Interviewer: The target is phosphoenolpyruvate carboxykinase from Plesiocystis pacifica, possibly just one domain of it.

Target sequence: MACGDAPASDSGTDEGEPADPDPTLETLAACDESDFGGTPFMGPSFDPETGELAVALPSSYVVATTAGWARPEAEHQEALGSASEEVSGVVFESPGLLGARFGGSEACGSARTLTLWESQEALMNFVWGEVHGGAMSLTDTTTLGWETTRWVESSAEPPTWDQARAALEDARAEP

Starting minibinder: MSFEDAFLVGMARKSLRRMLRGRSVDRPIFERMERLVRKISRRNPEAKEELERLLERVRRRFFR

The two are predicted to dock like this:
Amino acid sequence: MACGDAPASDSGTDEGEPADPDPTLETLAACDESDFGGTPFMGPSFDPETGELAVALPSSYVVATTAGWARPEAEHQEALGSASEEVSGVVFESPGLLGARFGGSEACGSARTLTLWESQEALMNFVWGEVHGGAMSLTDTTTLGWETTRWVESSAEPPTWDQARAALEDARAEP
Amino acid sequence: MSFEDAFLVGMARKSLRRMLRGRSVDRPIFERMERLVRKISRRNPEAKEELERLLERVRRRFFR
């Protein structure tokens, strides 16, 4: 999903001074997530007690990752957290999921997902459900920005958060 | 409570409530949720009563 549409002109009633523009995705992503905390991997391929891989991943599988940065007001930070919890439960129940993990940084106001799927179809079925009624519909009002990317992976080891960050950076650089 | 535990408690609560509103629950999915709840309840006694009550309600409704 490309992130680069110019903001639509807002035709609503505006009685006040223009607000400062939101930060760019490049600026948001530059925040140092030194306090990052995350869940272990969960899902059919992972041991629920340890979070370690318990069933070999397929020779080819699809990875999706997202990052979002909450607006600073407490109500928006709470909304992003709640949406992340709801999304994680939907992912947990999704056909074709291999595994998922979730994380965030209080210092940066960020929330991240990293999900592994048997196929593009499995991922797209999940995405379709979230776009049409899920928590993803709230991200424009809750976040300063968000980004997502996906790729086909063949490694026997599941991707790391650093690999996910690098994938998002690559996607951001290729408008 | 750690980021991990707070997130997982919230996720489990929301997921179990959604299961209760639904028409059916896949047994392997429920069994994975059950193991998750057991794990987080050991570390978080304050959440244990609520989560185990929700689990039992789902079990009674769908898995008698």

Designer: Every structure and binding outcome here is computed, not measured.

Interviewer: The first trial puts M11S and K39L into the binder. Is this variant predicted to bind more poorly than the starting design?

Designer: Yes, far more poorly. M11, on the binder's first helix, lies against target M42, S88, G89 and F92, while K39, on the second, hydrogen-bonds to the backbone of target P48 and E49. Serine offers little nonpolar surface, and leucine cannot make those bonds. The variant finds no reliable placement, and either mutation could be responsible.

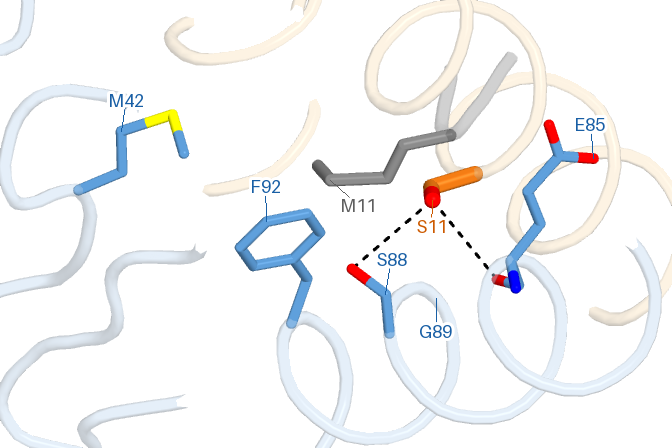
M11S near target M42, S88, G89 and F92, with the old side chain gray, the new one orange and target residues blue. Here and below, any dashes link polar atoms that lie close in one sampled model; the text follows the consensus of the predictions, so the two can differ.

Interviewer: Classify the predicted effect of L36I on binding: increased, decreased or unchanged?

Designer: Increased. On the second helix, leucine touches target M42. Isoleucine keeps that contact and reaches target F92 too, although binder M11 loses touch with F92. Branching nearer the backbone may suit this hydrophobic patch. This becomes the running best.

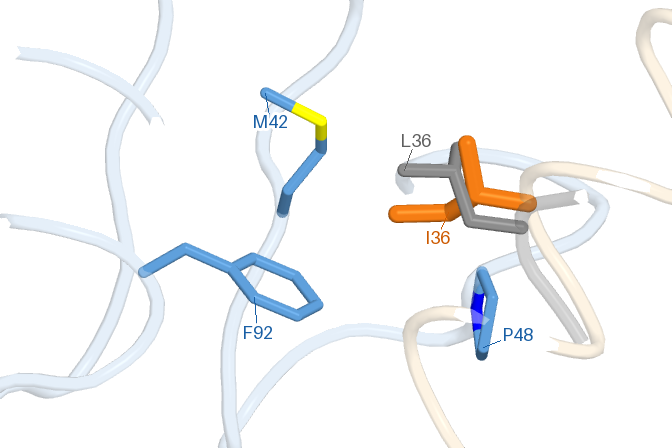
L36I with target M42, P48 and F92.

Interviewer: What is your verdict on M11I: a help, a hindrance or neither?

Designer: A large predicted hindrance. Methionine rests against target M42 and S88, but with isoleucine the binder has no dependable pose. Both are hydrophobic, so I infer that methionine's length and flexibility matter here.

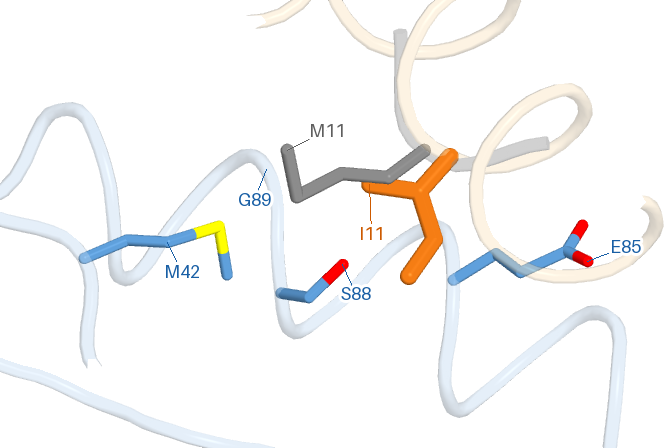
M11I laid onto the earlier design's pose, near target M42, E85, S88 and G89.

Interviewer: Are I29V and R32M together predicted to strengthen or weaken binding?

Designer: Strengthen it, so both join the running best. On the second helix, V29 keeps isoleucine's contact with target F92 but drops E93. Position 32 moves from target P44 and F92 to P48 and F92, rings that plausibly suit methionine better than charged arginine. Binder I36 trades F92 for P48, and binder R42 loses its salt bridge to target E49. Neither mutation can take the credit alone.

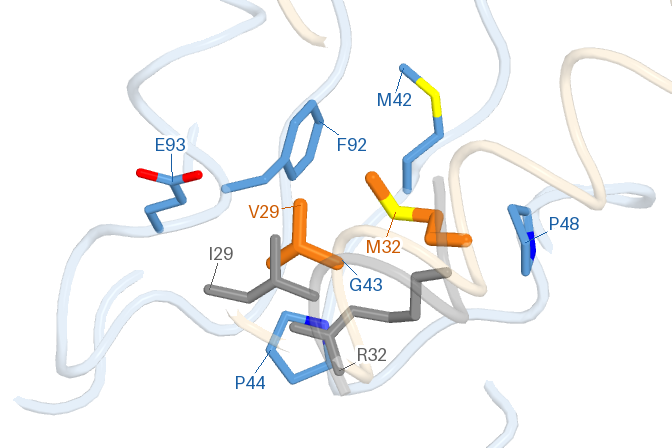
R32M and I29V with target P44, P48, F92 and E93.

Interviewer: Is M32Q expected to be a poorer binder than the running best?

Designer: Yes, poorer. Glutamine gives up target P48 and F92 and hydrogen-bonds to the backbone of target G43. Binder R35 also loses its salt bridge to target E49. The new bond apparently does not repay the lost nonpolar contact.

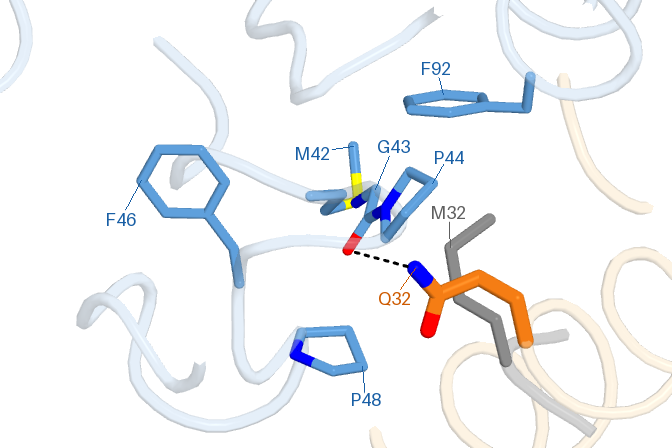
M32Q with target G43, P48 and F92.

Interviewer: How would you classify predicted binding with E4N and R35L?

Designer: Greatly decreased. E4, early in the first helix, leans on target P40, whereas the shorter asparagine only grazes that loop. On the second helix, L35 keeps arginine's contact with target P48 but cannot form its salt bridges to D47 and E49. Binder K14 also loses its bridge to target E85. With changes on both helices, the cause is unresolved.

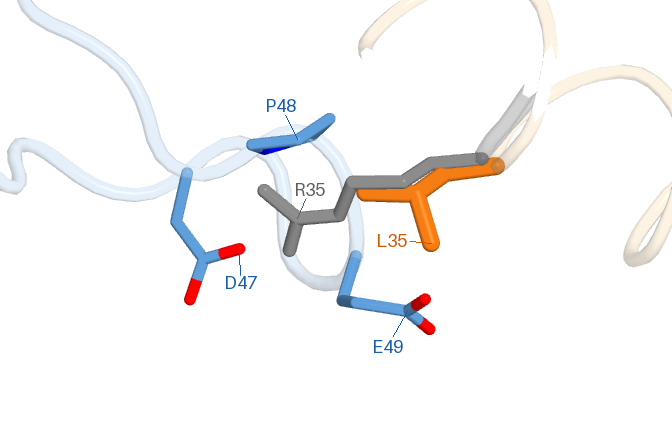
R35L with target D47, P48 and E49.

Interviewer: Do M32Q and M33I together help, hinder or neither?

Designer: They hinder predicted binding. Q32 again bonds to the backbone of target G43, this time keeping P48 but still losing F92. Neither methionine nor isoleucine at binder position 33 holds a steady target contact. The result fits a preference for methionine at 32.

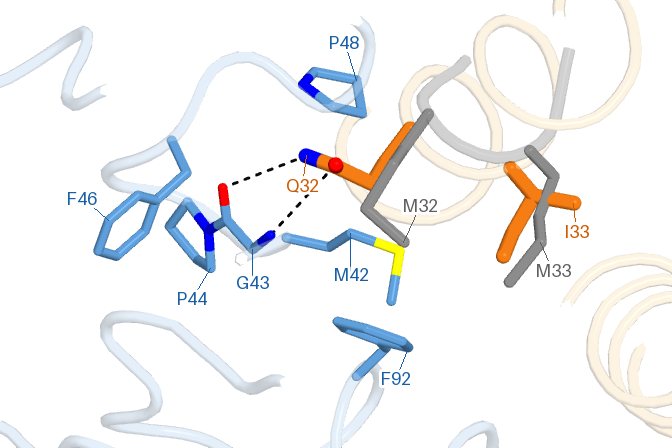
M32Q and M33I with target G43, P48 and F92.

Interviewer: Should V9I with D26N strengthen or weaken binding?

Designer: They are predicted to strengthen it, and both enter the running best. Position 9, on the first helix, has no lasting target contact before or after. In the binder's loop, D26 has none either, and N26 just brushes target E93. Removing a negative charge near an acidic surface might help, but the contacts don't explain the gain.

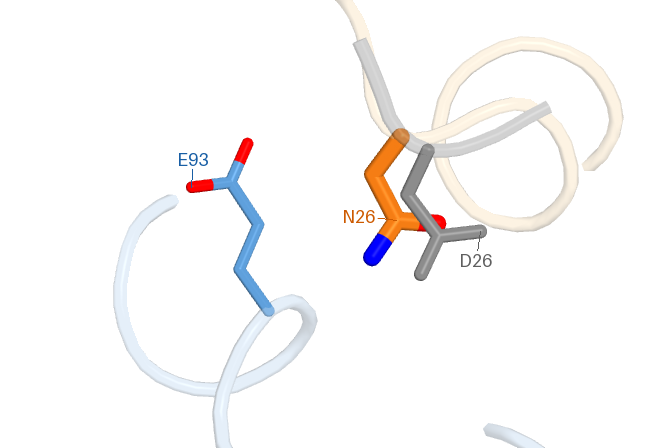
D26N beside target E93.

Interviewer: Is S15E a poorer binder in the predictions?

Designer: Yes, much poorer. This first-helix serine only skims target G89. Glutamate presses against G89 and brings its negative charge close to target E93, so repulsion is a likely cause. Binder M11 also loses target M42, and I36 loses target P48, suggesting that the disturbance spreads.

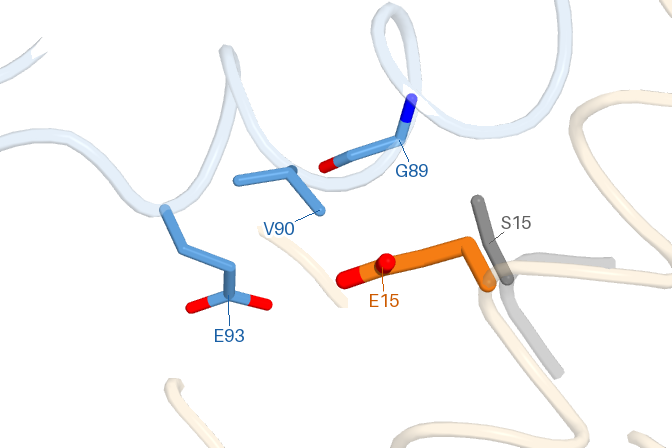
S15E with target G89, V90 and E93.

Interviewer: With K39F, is computed binding increased, decreased or unchanged?

Designer: Sharply decreased. Phenylalanine still touches target E49 but cannot make lysine's hydrogen bonds to the backbone of P48 and E49. Binder R35 loses its bridge to E49 as well. This acidic loop seems to favor a positively charged hydrogen-bond donor here, which also fits the earlier K39L variant.

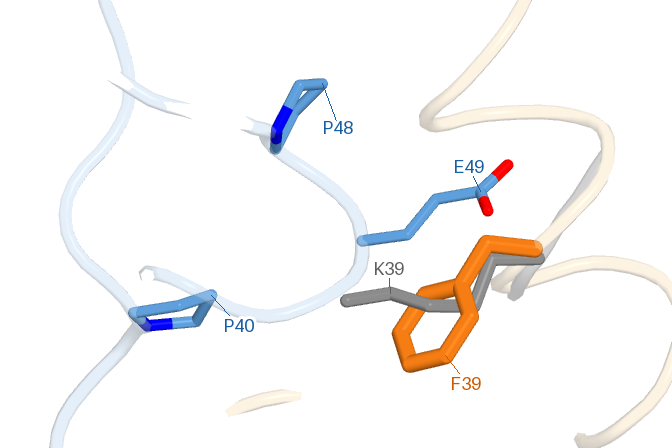
K39F with target P40, P48 and E49.

Interviewer: What is the verdict on M11S with K14R?

Designer: A predicted hindrance. Serine hydrogen-bonds to target S88 but gives up methionine's contacts with M42 and F92. One turn along, R14 keeps lysine's salt bridge to target E85, adding a bridge to E86 and a hydrogen bond to S82. Given the other results at 11, I suspect that losing methionine outweighs these polar gains, though K14R is not tested alone.

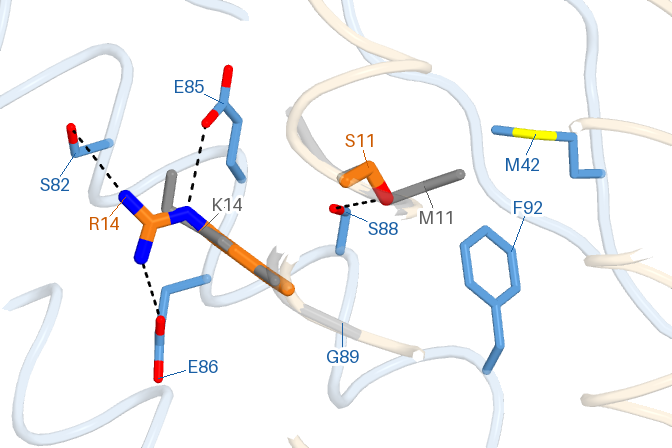
K14R and M11S with target M42, S82, E85, E86, S88 and F92.

Interviewer: Are F3Y and L8E predicted to strengthen or weaken binding?

Designer: Weaken it. Y3 keeps phenylalanine's contacts with target G37, G38 and the strand from F102 to G104, adding a hydrogen bond to the G103 backbone. L8 sits against target T39 and M42, which glutamate hardly reaches, and binder K39 lets go of target E49. Replacing a hydrophobic contact with a charge is a plausible cost, but the mutations are not separated.

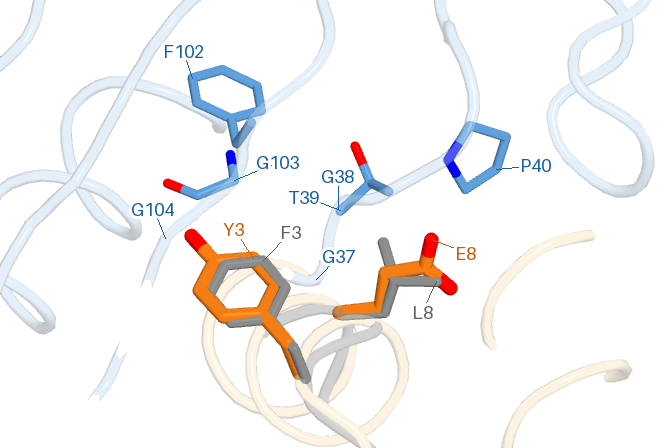
F3Y and L8E with target G37, G38, T39 and F102 to G104.

Interviewer: Does F3Y with R35N give a poorer binder than the running best?

Designer: Yes, poorer by prediction. Tyrosine again bonds to the backbone of target G103 but now loses F102. N35 lacks arginine's bridges to target D47 and E49 and scarcely meets P48, which binder M32 and I36 also lose. A looser hold on that proline may contribute, but so may the tyrosine.

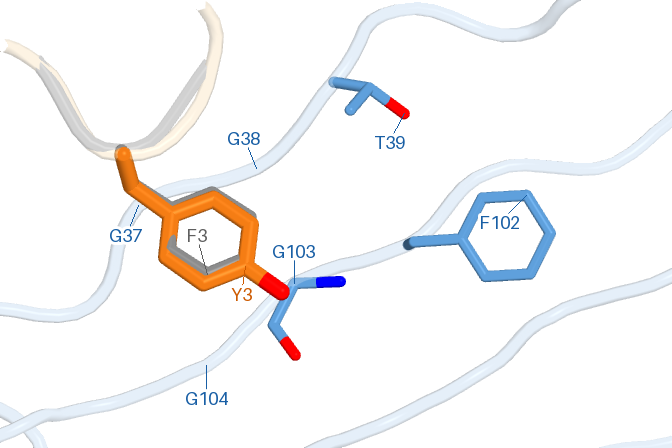
F3Y with target G37, G38 and F102 to G104.

Interviewer: Classify the modelled effect of F7Y with I36L on binding.

Designer: Decreased. Y7, on the first helix, keeps phenylalanine's contacts with target T39, S84, E85, S88 and F102, and adds hydrogen bonds to S84 and S88. L36 touches target M42 and P48, as isoleucine does, so the contacts don't explain the decline. Undoing the earlier L36I gain may matter, as may the cost of stripping water from a hydroxyl.

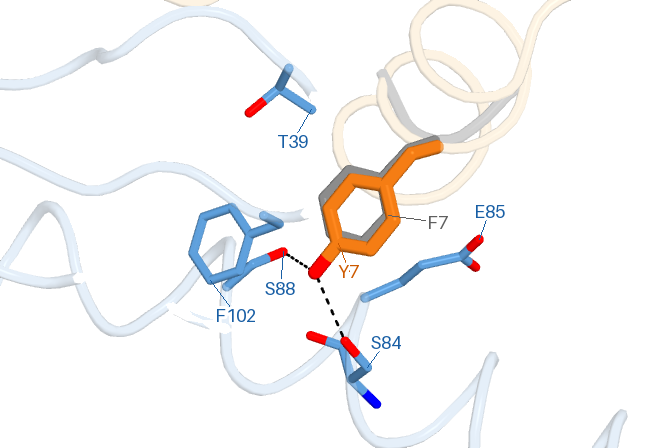
F7Y with target T39, S84, E85, S88 and F102.

Interviewer: Are E4G and M32R a help, a hindrance or neither?

Designer: A major predicted hindrance, with no trustworthy bound arrangement. Glycine removes the side chain that meets target P40 and may loosen the helix. Arginine returns a charge to methionine's place by target P48 and F92. The starting design docks with R32, which makes me suspect E4G, without isolating it.

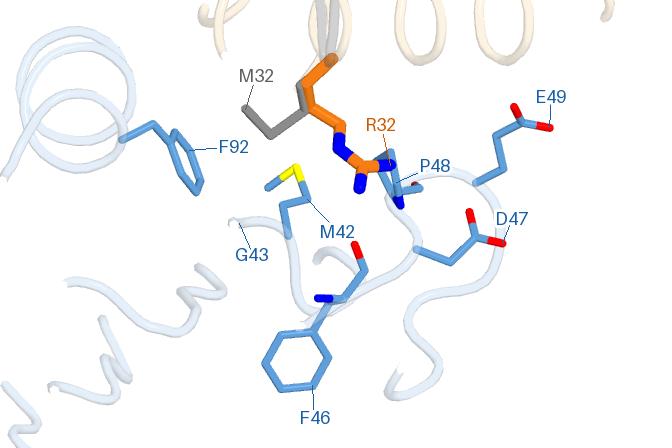
M32R laid onto the earlier design's pose, near target M42, P48 and F92.

Interviewer: Would F3Y with E4Y strengthen or weaken binding?

Designer: They are predicted to weaken it greatly. F3 rests on the target's G37 loop and F102 strand, with E4 against target P40, but the double tyrosine variant settles nowhere convincingly. The other F3Y variants still dock, so a bulky ring at 4 may be the greater problem.

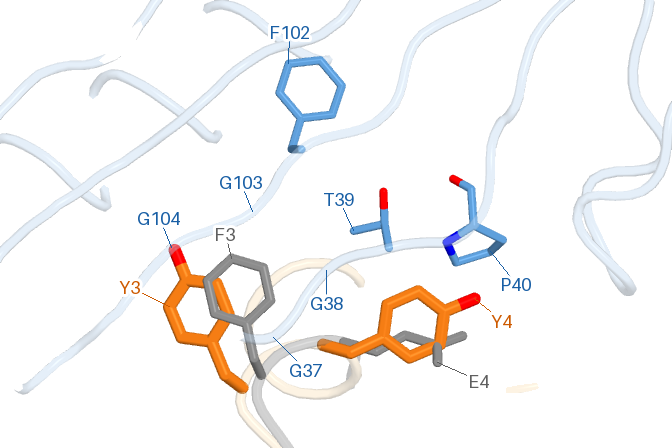
F3Y and E4Y laid onto the earlier design's pose, near target G37 to P40 and F102 to G104.

Interviewer: Is R35A with L55V predicted to be a poorer binder?

Designer: No, about equivalent, so the running best stays. Alanine still touches target P48 but loses the bridges to D47 and E49, while binder M32 and I36 lose P48. Position 55, on the third helix, has no steady target contact either way. Unless L55V compensates, those interactions are dispensable, so their loss is a doubtful explanation for the earlier R35L and R35N results.

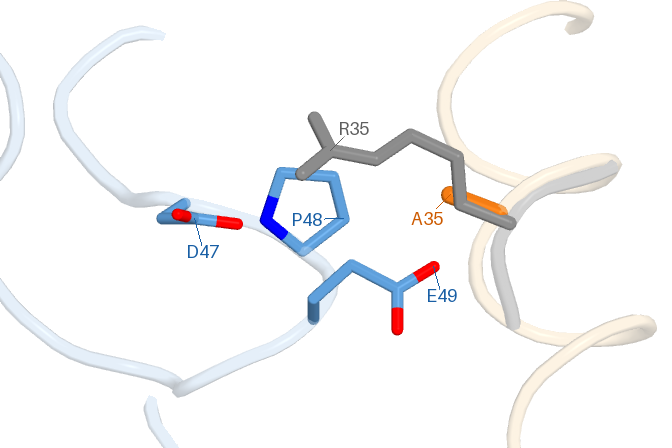
R35A with target D47, P48 and E49.

Interviewer: Which design comes out best overall?

Designer: The one carrying V9I, D26N, I29V, R32M and L36I. It is predicted to bind far better than the start, with a confidently modelled interface.

Final sequence: MSFEDAFLIGMARKSLRRMLRGRSVNRPVFEMMERIVRKISRRNPEAKEELERLLERVRRRFFR

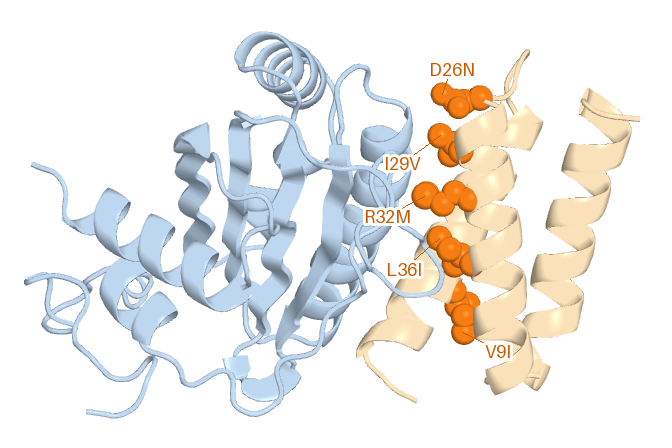
The final complex, with the target pale blue, the binder pale orange and side chains that differ from the start as orange spheres.

Interviewer: What does this target want from a binder?

Designer: The predictions favor a hydrophobic center spanning two helices. On the binder's first helix, F3 and F7 cover the target's G37 to T39 loop and F102 strand, L8 meets target M42, and flexible M11 reaches target M42, S88 and F92. On the second, V29, M32 and I36 supply nonpolar side chains for target F92, P48 and M42.

Around that center, they favor binder K39 bonding to the target backbone at P48 and E49. Binder K14 and R18 pair with target E85 and E86, though their separate value is untested, and R35's salt bridges appear optional. E4 is worth keeping against target P40, since every variant replacing it fares far worse, albeit always with another mutation.

The predictions argue against glutamate at binder position 15, near target E93, a short or branched residue at 11, glutamine at 32 and a hydrophobic residue at 39. With less certainty, they disfavor a charge at 8 and tyrosine at 3 or 7. Above all, no variant that trades central nonpolar contact for a new hydrogen bond improves predicted binding.